# Mutating a nanobody against an ArsC family transcriptional regulator

Our target is a bacterial ArsC family transcriptional regulator: MENVIYGIKNCDTMKKTFAWFAGASVGYRFHDYKKSGIGAATLASWCARLGWEALINTRGTTWRRLAPEQRVLADTAAAIALMQAQPSLIRRPLIETVSGELIIGFDAQRLAAIFVENPQ

Here is our starting nanobody, numbered sequentially along the chain: QWQLVESGGGLVQAGGSLRLSCTASGFTLSINNNGWYRQTAGNEREWVAFIDDDGDTSYADSVKGRFTISRDNAKNTVYLQMNSLKPEDTAVYYCATQASRNDYFRAYWGQGTPVTVSS

Every structure and effect we discuss is predicted, and nothing rests on a binding measurement.

## 1. F50Y

We begin with F50Y: predicted binding holds steady versus the running best, which for now is the starting design. The binder's F50, in CDR2, rests against K15 and F18 on a target helix. Tyrosine keeps the aromatic ring and adds a hydroxyl, but the mutant cannot be placed reliably on the target, so we cannot say what that hydroxyl does. We keep F50.

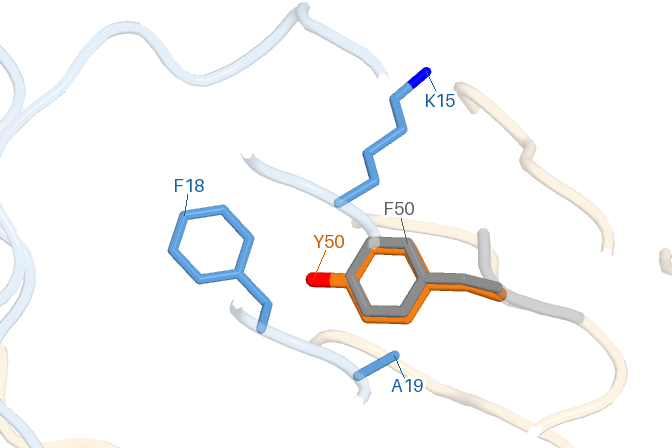
Here is F50Y, with the old side chain in gray, the new one in orange, and target residues K15, F18 and A19 in blue. Only one of the repeated predictions is pictured each time, with dashes for its possible hydrogen bonds; the description keeps to bonds found in a majority of the models.

## 2. A107M

The A107M mutant is predicted to bind the target less tightly than the running best. The binder's A107, in CDR3, sets its methyl group against A22 of the target helix. Methionine is much longer and may not fit there, although that is an inference, since the mutant's position is uncertain. Alanine stays.

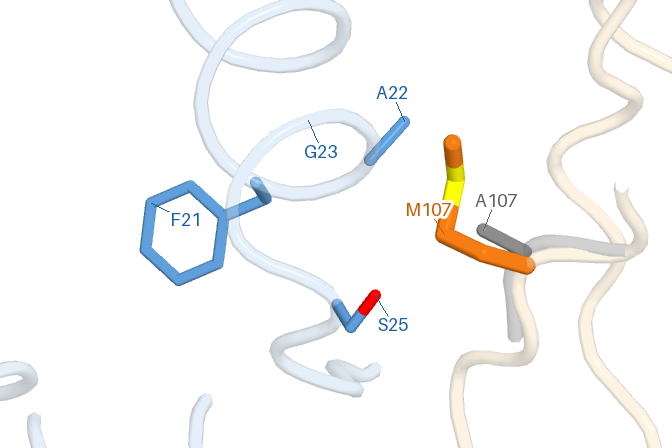
We see A107M laid onto the earlier design's pose, beside target F21, A22, G23 and S25.

## 3. Q98H+D103S+Y104K

Once Q98H+D103S+Y104K is in the sequence, we expect lower affinity. All three mutations fall in the binder's CDR3. Beforehand, Q98 hydrogen bonds to the target's F18 backbone and to its Y28, D103 only grazes the target strand, and Y104 lies across target E2, G27, Y28 and R29. We have no dependable picture of the mutant complex and cannot divide the blame. None of the three goes forward.

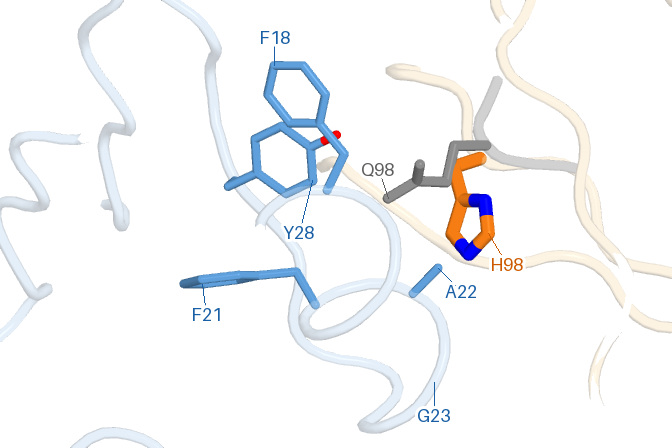
This view lays Q98H onto the earlier design's pose, among target F18, F21, A22, G23 and Y28.

## 4. F105Y

Relative to the running best, F105Y is predicted to favor complex formation. In CDR3, the binder's F105 makes a backbone-to-backbone hydrogen bond with target Y28 and leans on target Y28 and F30. Tyrosine does just the same. A hydrogen bond appears elsewhere, between binder S58 and target D12, but the contacts at the mutated position do not explain the gain. This mutant becomes the running best.

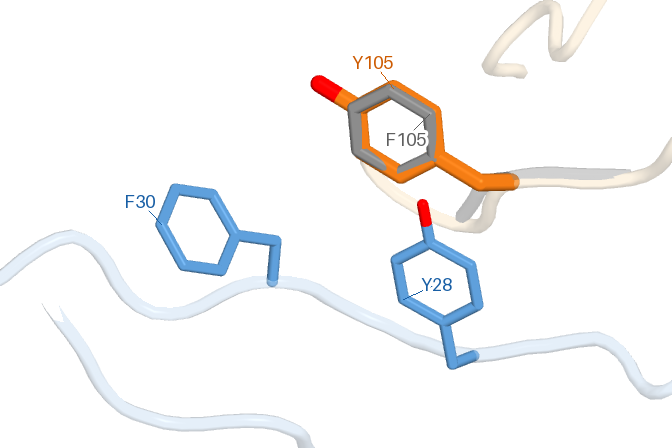
Here F105Y appears alongside the target's Y28 and F30.

## 5. D56V

For D56V, the computed binding outlook is likely negative. The binder's D56, in CDR2, sits against target K15, and valine keeps that contact. The mutant even loses a close approach of like charges, binder K64 and target K16, which ought to help. So why the decline? Plausibly a negative carboxylate is a better neighbor for the target's K15 than a hydrocarbon is. We keep D56.

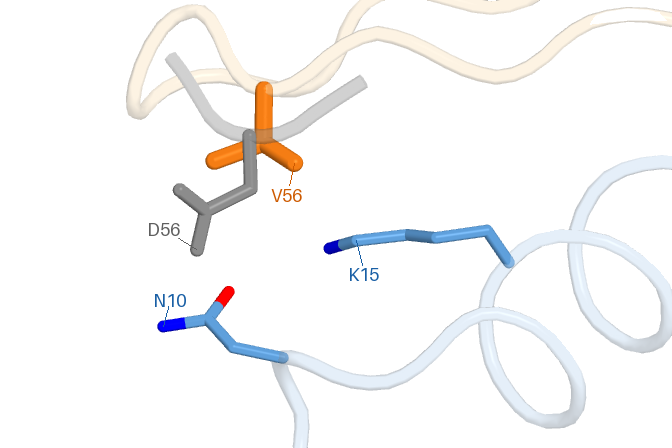
We are looking at D56V next to target N10 and K15.

## 6. D52L

Against the target, the D52L form is predicted to perform far better than the running best. The binder's D52, in CDR2, makes only glancing contact with target K9, N10 and K15, whereas leucine settles against both lysines. Remember that lysine carries its charge at the end of a long hydrocarbon stem. Leucine probably suits those stems, and it avoids the cost of stripping water from a poorly paired carboxylate.

The neighbors adjust too. Binder D56 gains a salt bridge to target K15, and binder Y37 and F50 reach target A22. In exchange, binder F50 leaves target K15, binder D54 loses its salt bridge to target K9, and binder S58 loses its bond to target D12. We carry D52L forward with F105Y.

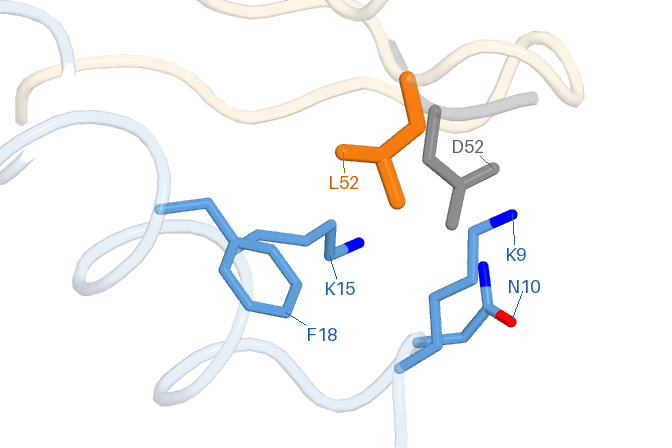
This close-up shows D52L with target K9, N10, K15 and F18.

## 7. Y104M

Now Y104M: modelled binding holds steady versus the running best. Like the binder's tyrosine, methionine touches target E2, G27 and Y28, but it gives up target R29. Binder D103 picks up contact with that arginine while losing its backbone hydrogen bond to target F30, and binder Y37 slips off target A22. Apparently an aromatic ring is not essential here. With nothing gained, we retain Y104.

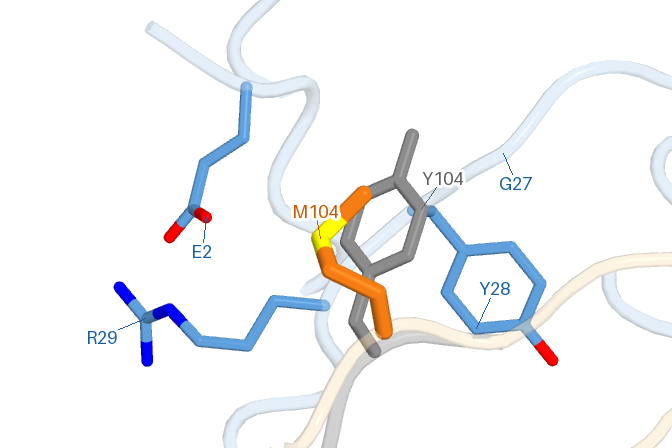
Here is Y104M, with target E2, G27, Y28 and R29 around it.

## 8. Q98W

The Q98W mutant is predicted to bind far less tightly than the running best. Consider what the binder's Q98 does: it fits against target A22 and Y28, and it hydrogen bonds to both the target's F18 backbone and its Y28, linking helix and strand. No trustworthy arrangement emerges for the mutant, but a large, rigid indole seems unlikely to reproduce the bonds of a slender amide. Glutamine stays.

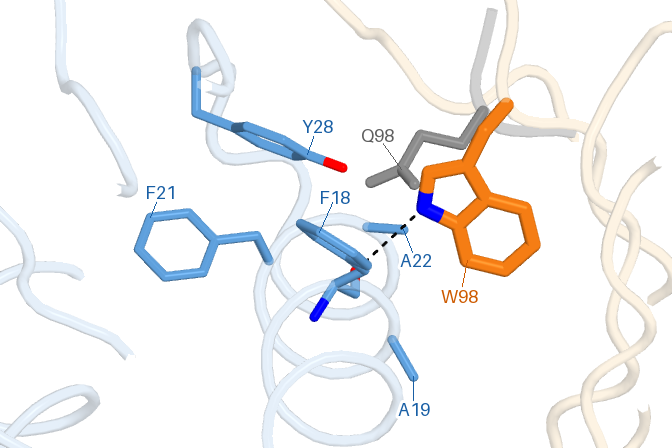
We see Q98W amid target F18, A19, F21, A22 and Y28.

## 9. D56Y

Once D56Y is in the sequence, affinity is expected to be much lower. In the running best, the binder's D56 now hydrogen bonds to target N10 as well as touching and forming a salt bridge with target K15. Tyrosine removes the charge and adds bulk. Its placement is unresolved, but together with valine it suggests that this position is best served by a small acidic residue. We keep D56.

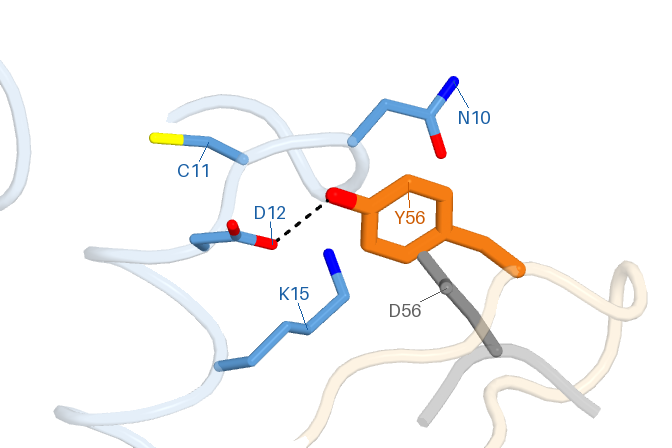
This is D56Y beside target N10, C11, D12 and K15.

## 10. D53L

Relative to the running best, D53L is predicted to disfavor complex formation. The binder's D53, in CDR2, forms a salt bridge with target K9, and leucine hardly reaches that lysine. Notice that this is the same substitution that helps one position earlier. The likely difference is that the aspartate at 52 has little to do, while this one has a charged partner. D53 remains.

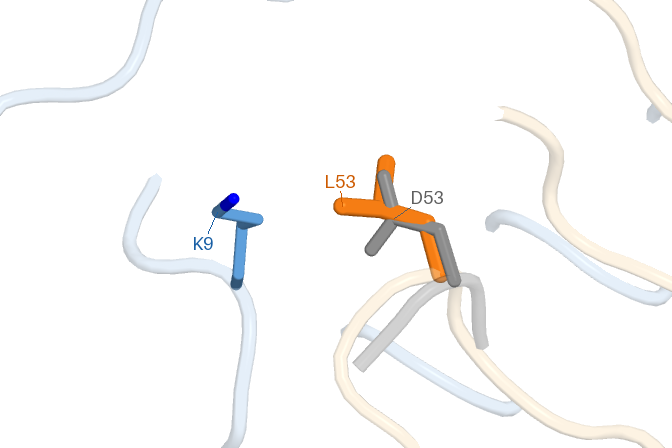
Here D53L is drawn with the target's K9.

## 11. D54F+S58D+Q98W

For D54F+S58D+Q98W, the predicted binding outlook is strongly negative. In the running best, binder D54 hydrogen bonds to target N10 and binder S58 touches target K15, both from CDR2, while binder Q98 links the target's helix and strand. We cannot tell how this mutant would sit. Q98W is very damaging alone and could account for the result, so we learn little about its companions. We take none of them.

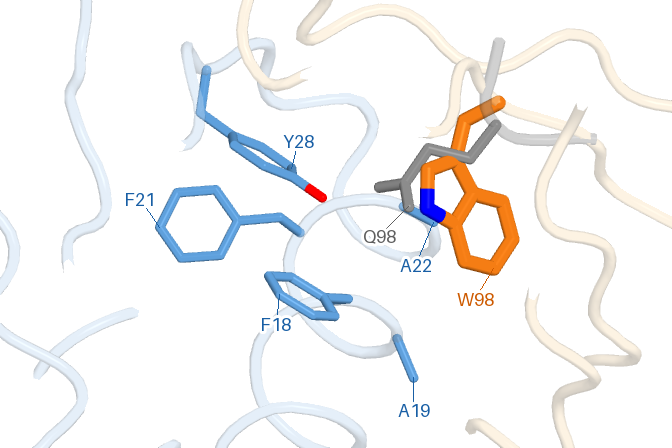
This view overlays Q98W on the earlier design's pose, near target F18, A19, F21, A22 and Y28.

## 12. Y104H

Against the target, the Y104H form is computed to perform worse than the running best. The binder's histidine gains a hydrogen bond to target E2 and still touches target E2 and R29, but it loses tyrosine's contact with target G27 and Y28. Methionine keeps those two and breaks even, so we can infer that covering them matters more than adding this polar bond. Tyrosine stays.

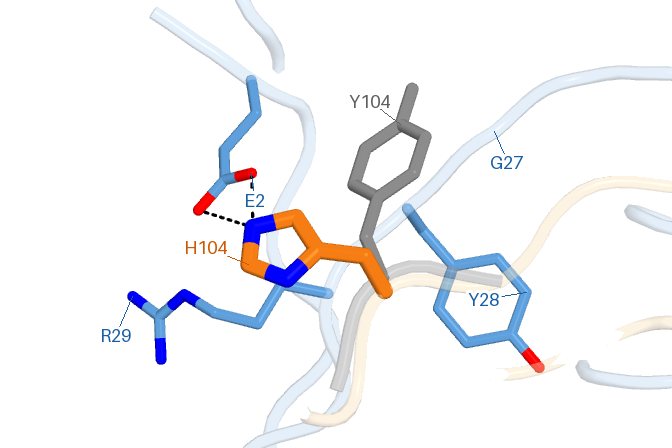
We see Y104H with target E2, G27, Y28 and R29.

## 13. F50H+L52I+Y104D

Next, F50H+L52I+Y104D: predicted binding deteriorates sharply versus the running best. Beforehand, binder F50 covers target F18, A19 and A22, binder L52 meets target K9 and K15, and binder Y104 lies over the start of the target strand. The mutations make the first site more polar, move the branch point at the second, and put an acid near target E2 at the third. Any of these might hurt, but the bound geometry is uncertain and none is tested alone. The running best is unchanged.

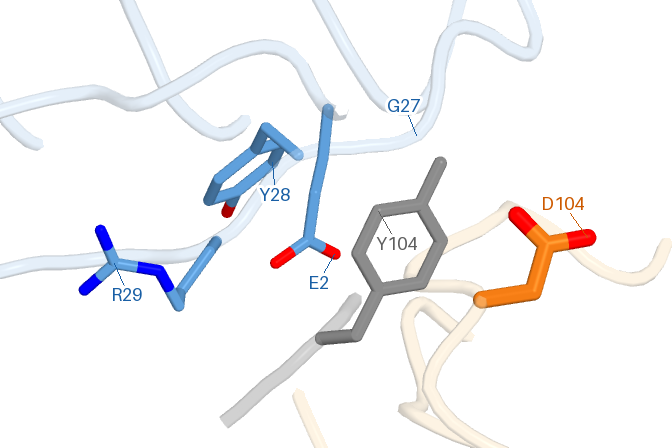
Here Y104D is laid onto the earlier design's pose, by target E2, G27, Y28 and R29.

## 14. D103G+Y105F+A107T

The D103G+Y105F+A107T mutant is predicted to bind more tightly than the running best. At binder position 107, threonine keeps alanine's contact with target A22 and adds a hydrogen bond to that residue's backbone. Binder Y37, in the framework, also gains a bond to the backbone of target G23.

Meanwhile, binder G103 loses the backbone hydrogen bond that aspartate makes with target F30 and only skims the strand. Binder F105, the starting residue again, holds on to target Y28 but lets go of target F30. The new hydrogen bonds may outweigh these losses, though we cannot credit any single mutation. All three go forward, with D52L, as the running best.

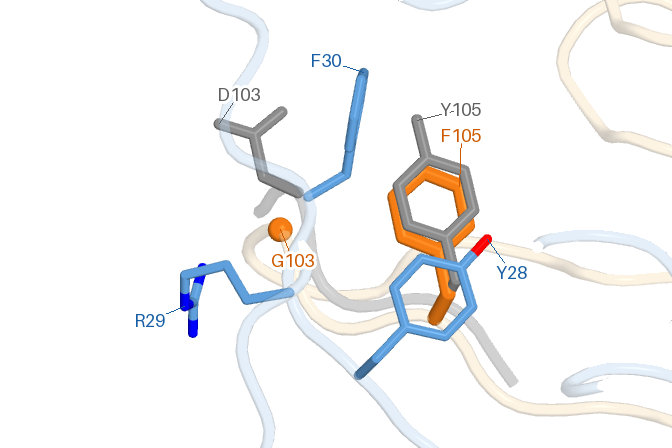
This close-up shows Y105F and D103G with target Y28, R29 and F30.

## 15. G103R+Y104T+F105Y

Once G103R+Y104T+F105Y is in the sequence, we expect affinity to fall. Binder R103 brings a positive charge close to target R29. Binder T104 hydrogen bonds to target E2 but abandons target G27 and Y28, including tyrosine's bond to the G27 backbone. Binder Y105 regains target F30, while binder Y37 loses its bond to target G23. Repulsion and lost coverage are both reasonable suspects, and we leave this combination behind.

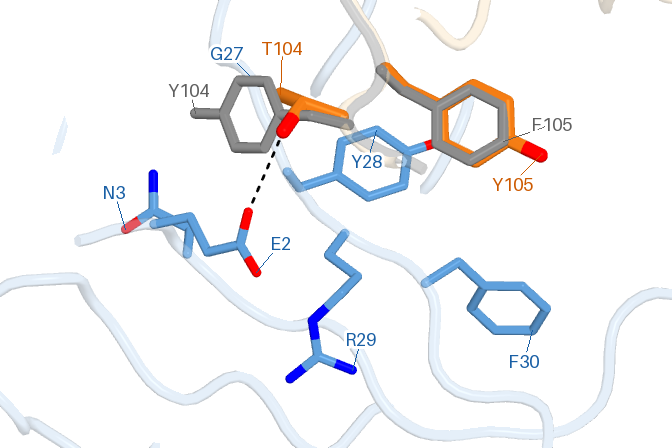
We see Y104T and F105Y beside target E2, N3, G27, Y28, R29 and F30.

## 16. Q98L

Relative to the running best, Q98L is predicted to disfavor complex formation strongly. The binder's leucine still nestles against target A22 and Y28, but it cannot make glutamine's hydrogen bonds. Binder Y37 and F50 also come away from target A22, and Y37 loses its bond to target G23. Because leucine is close to glutamine in size, this points to the amide's hydrogen bonding as what the site needs. We keep Q98.

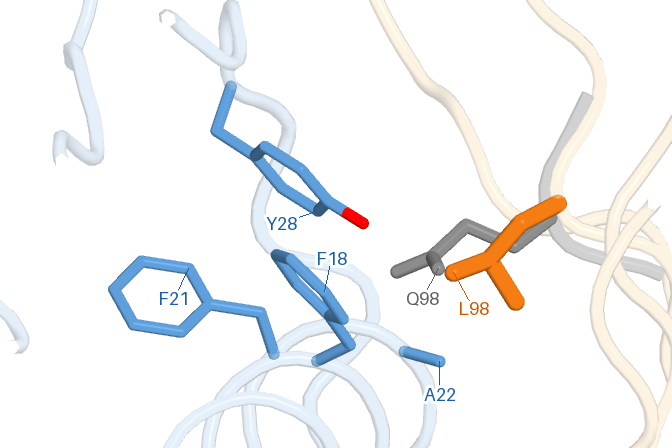
Here is Q98L among target F18, F21, A22 and Y28.

## 17. F105Y

For F105Y on the present running best, the computed binding outlook is likely neutral. Either binder residue lies against target Y28 and makes the same backbone hydrogen bond to it. This very mutation helps in the starting design, so its value seems to depend on the surrounding sequence, in a way the local contacts do not explain. We stay with F105.

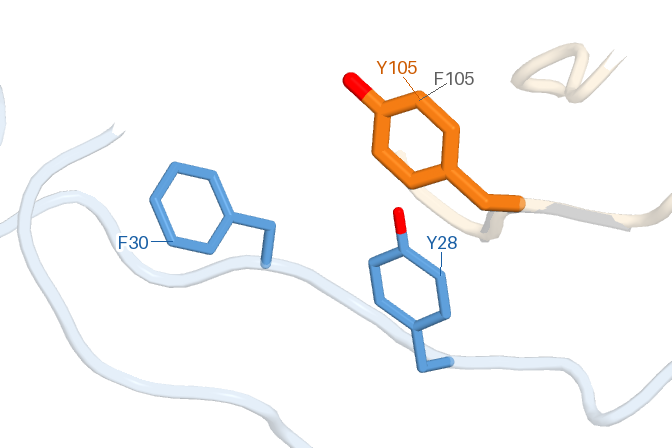
This view shows F105Y next to target Y28 and F30.

## 18. N102S+F105Y+T107P

Against the target, the N102S+F105Y+T107P form is predicted to perform far worse than the running best. In CDR3, binder S102 preserves asparagine's backbone hydrogen bond to target R29, and binder Y105 adds contact with target F30. Binder P107 touches target A22 and S25 but loses the bond to the A22 backbone, and binder F50 loses target A22 as well.

Proline has no hydrogen bond donor and constrains the chain, which makes it the natural suspect, especially as F105Y alone is neutral. Still, it is never tested separately. We adopt none of these mutations.

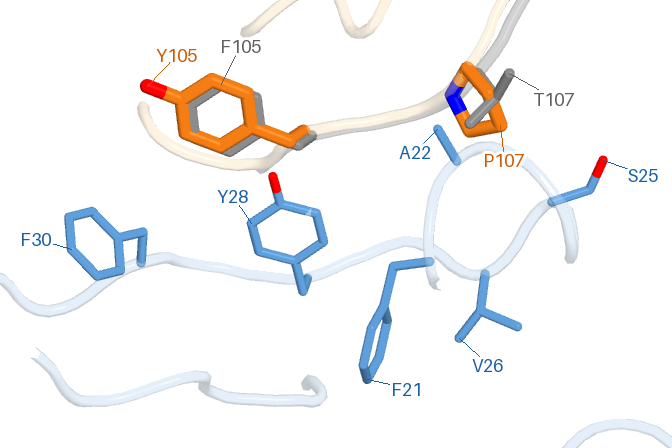
Here are F105Y and T107P with target F21, A22, S25, V26, Y28 and F30.

## What this target wants from a binder

Our best design overall is mutant 14. It differs from the start by D52L+D103G+A107T and is predicted to bind far better, with a confidently modelled interface.

Here is its sequence: QWQLVESGGGLVQAGGSLRLSCTASGFTLSINNNGWYRQTAGNEREWVAFILDDGDTSYADSVKGRFTISRDNAKNTVYLQMNSLKPEDTAVYYCATQASRNGYFRTYWGQGTPVTVSS

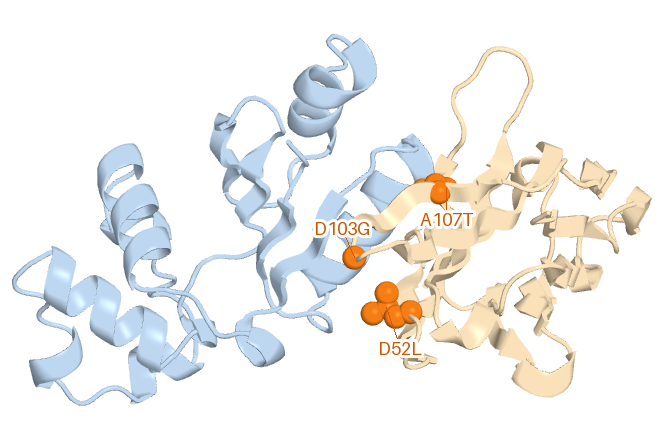
We see the whole final complex, with the target in pale blue, the binder in pale orange, and the side chains that differ from the start as orange spheres.

So what do the predictions favor? Around the target's K9, N10 and K15, they favor a hydrophobic residue among acids in CDR2. Binder L52 lies against the lysines, binder D53 and D56 pair with their charges, and binder D54 and D56 hydrogen bond to the asparagine. Hydrophobic replacements at 53 or 56 lower predicted affinity.

Between the target's helix and strand, they favor glutamine at binder position 98, where both leucine and tryptophan are very costly. The helix itself is covered by the binder's aromatic Y37, W47, F50 and W109, although of these only position 50 is varied. At binder position 107, a small residue looks best, with threonine able to bond to the target backbone. Methionine is disfavored there, and proline is suspect.

Along the target strand, the predictions favor tyrosine or methionine at binder position 104, to cover target G27 and Y28, and phenylalanine or tyrosine at 105, with its backbone paired to target Y28. They argue against shorter polar residues at 104 and, more tentatively, against a positive charge at binder position 103, beside the target's R29.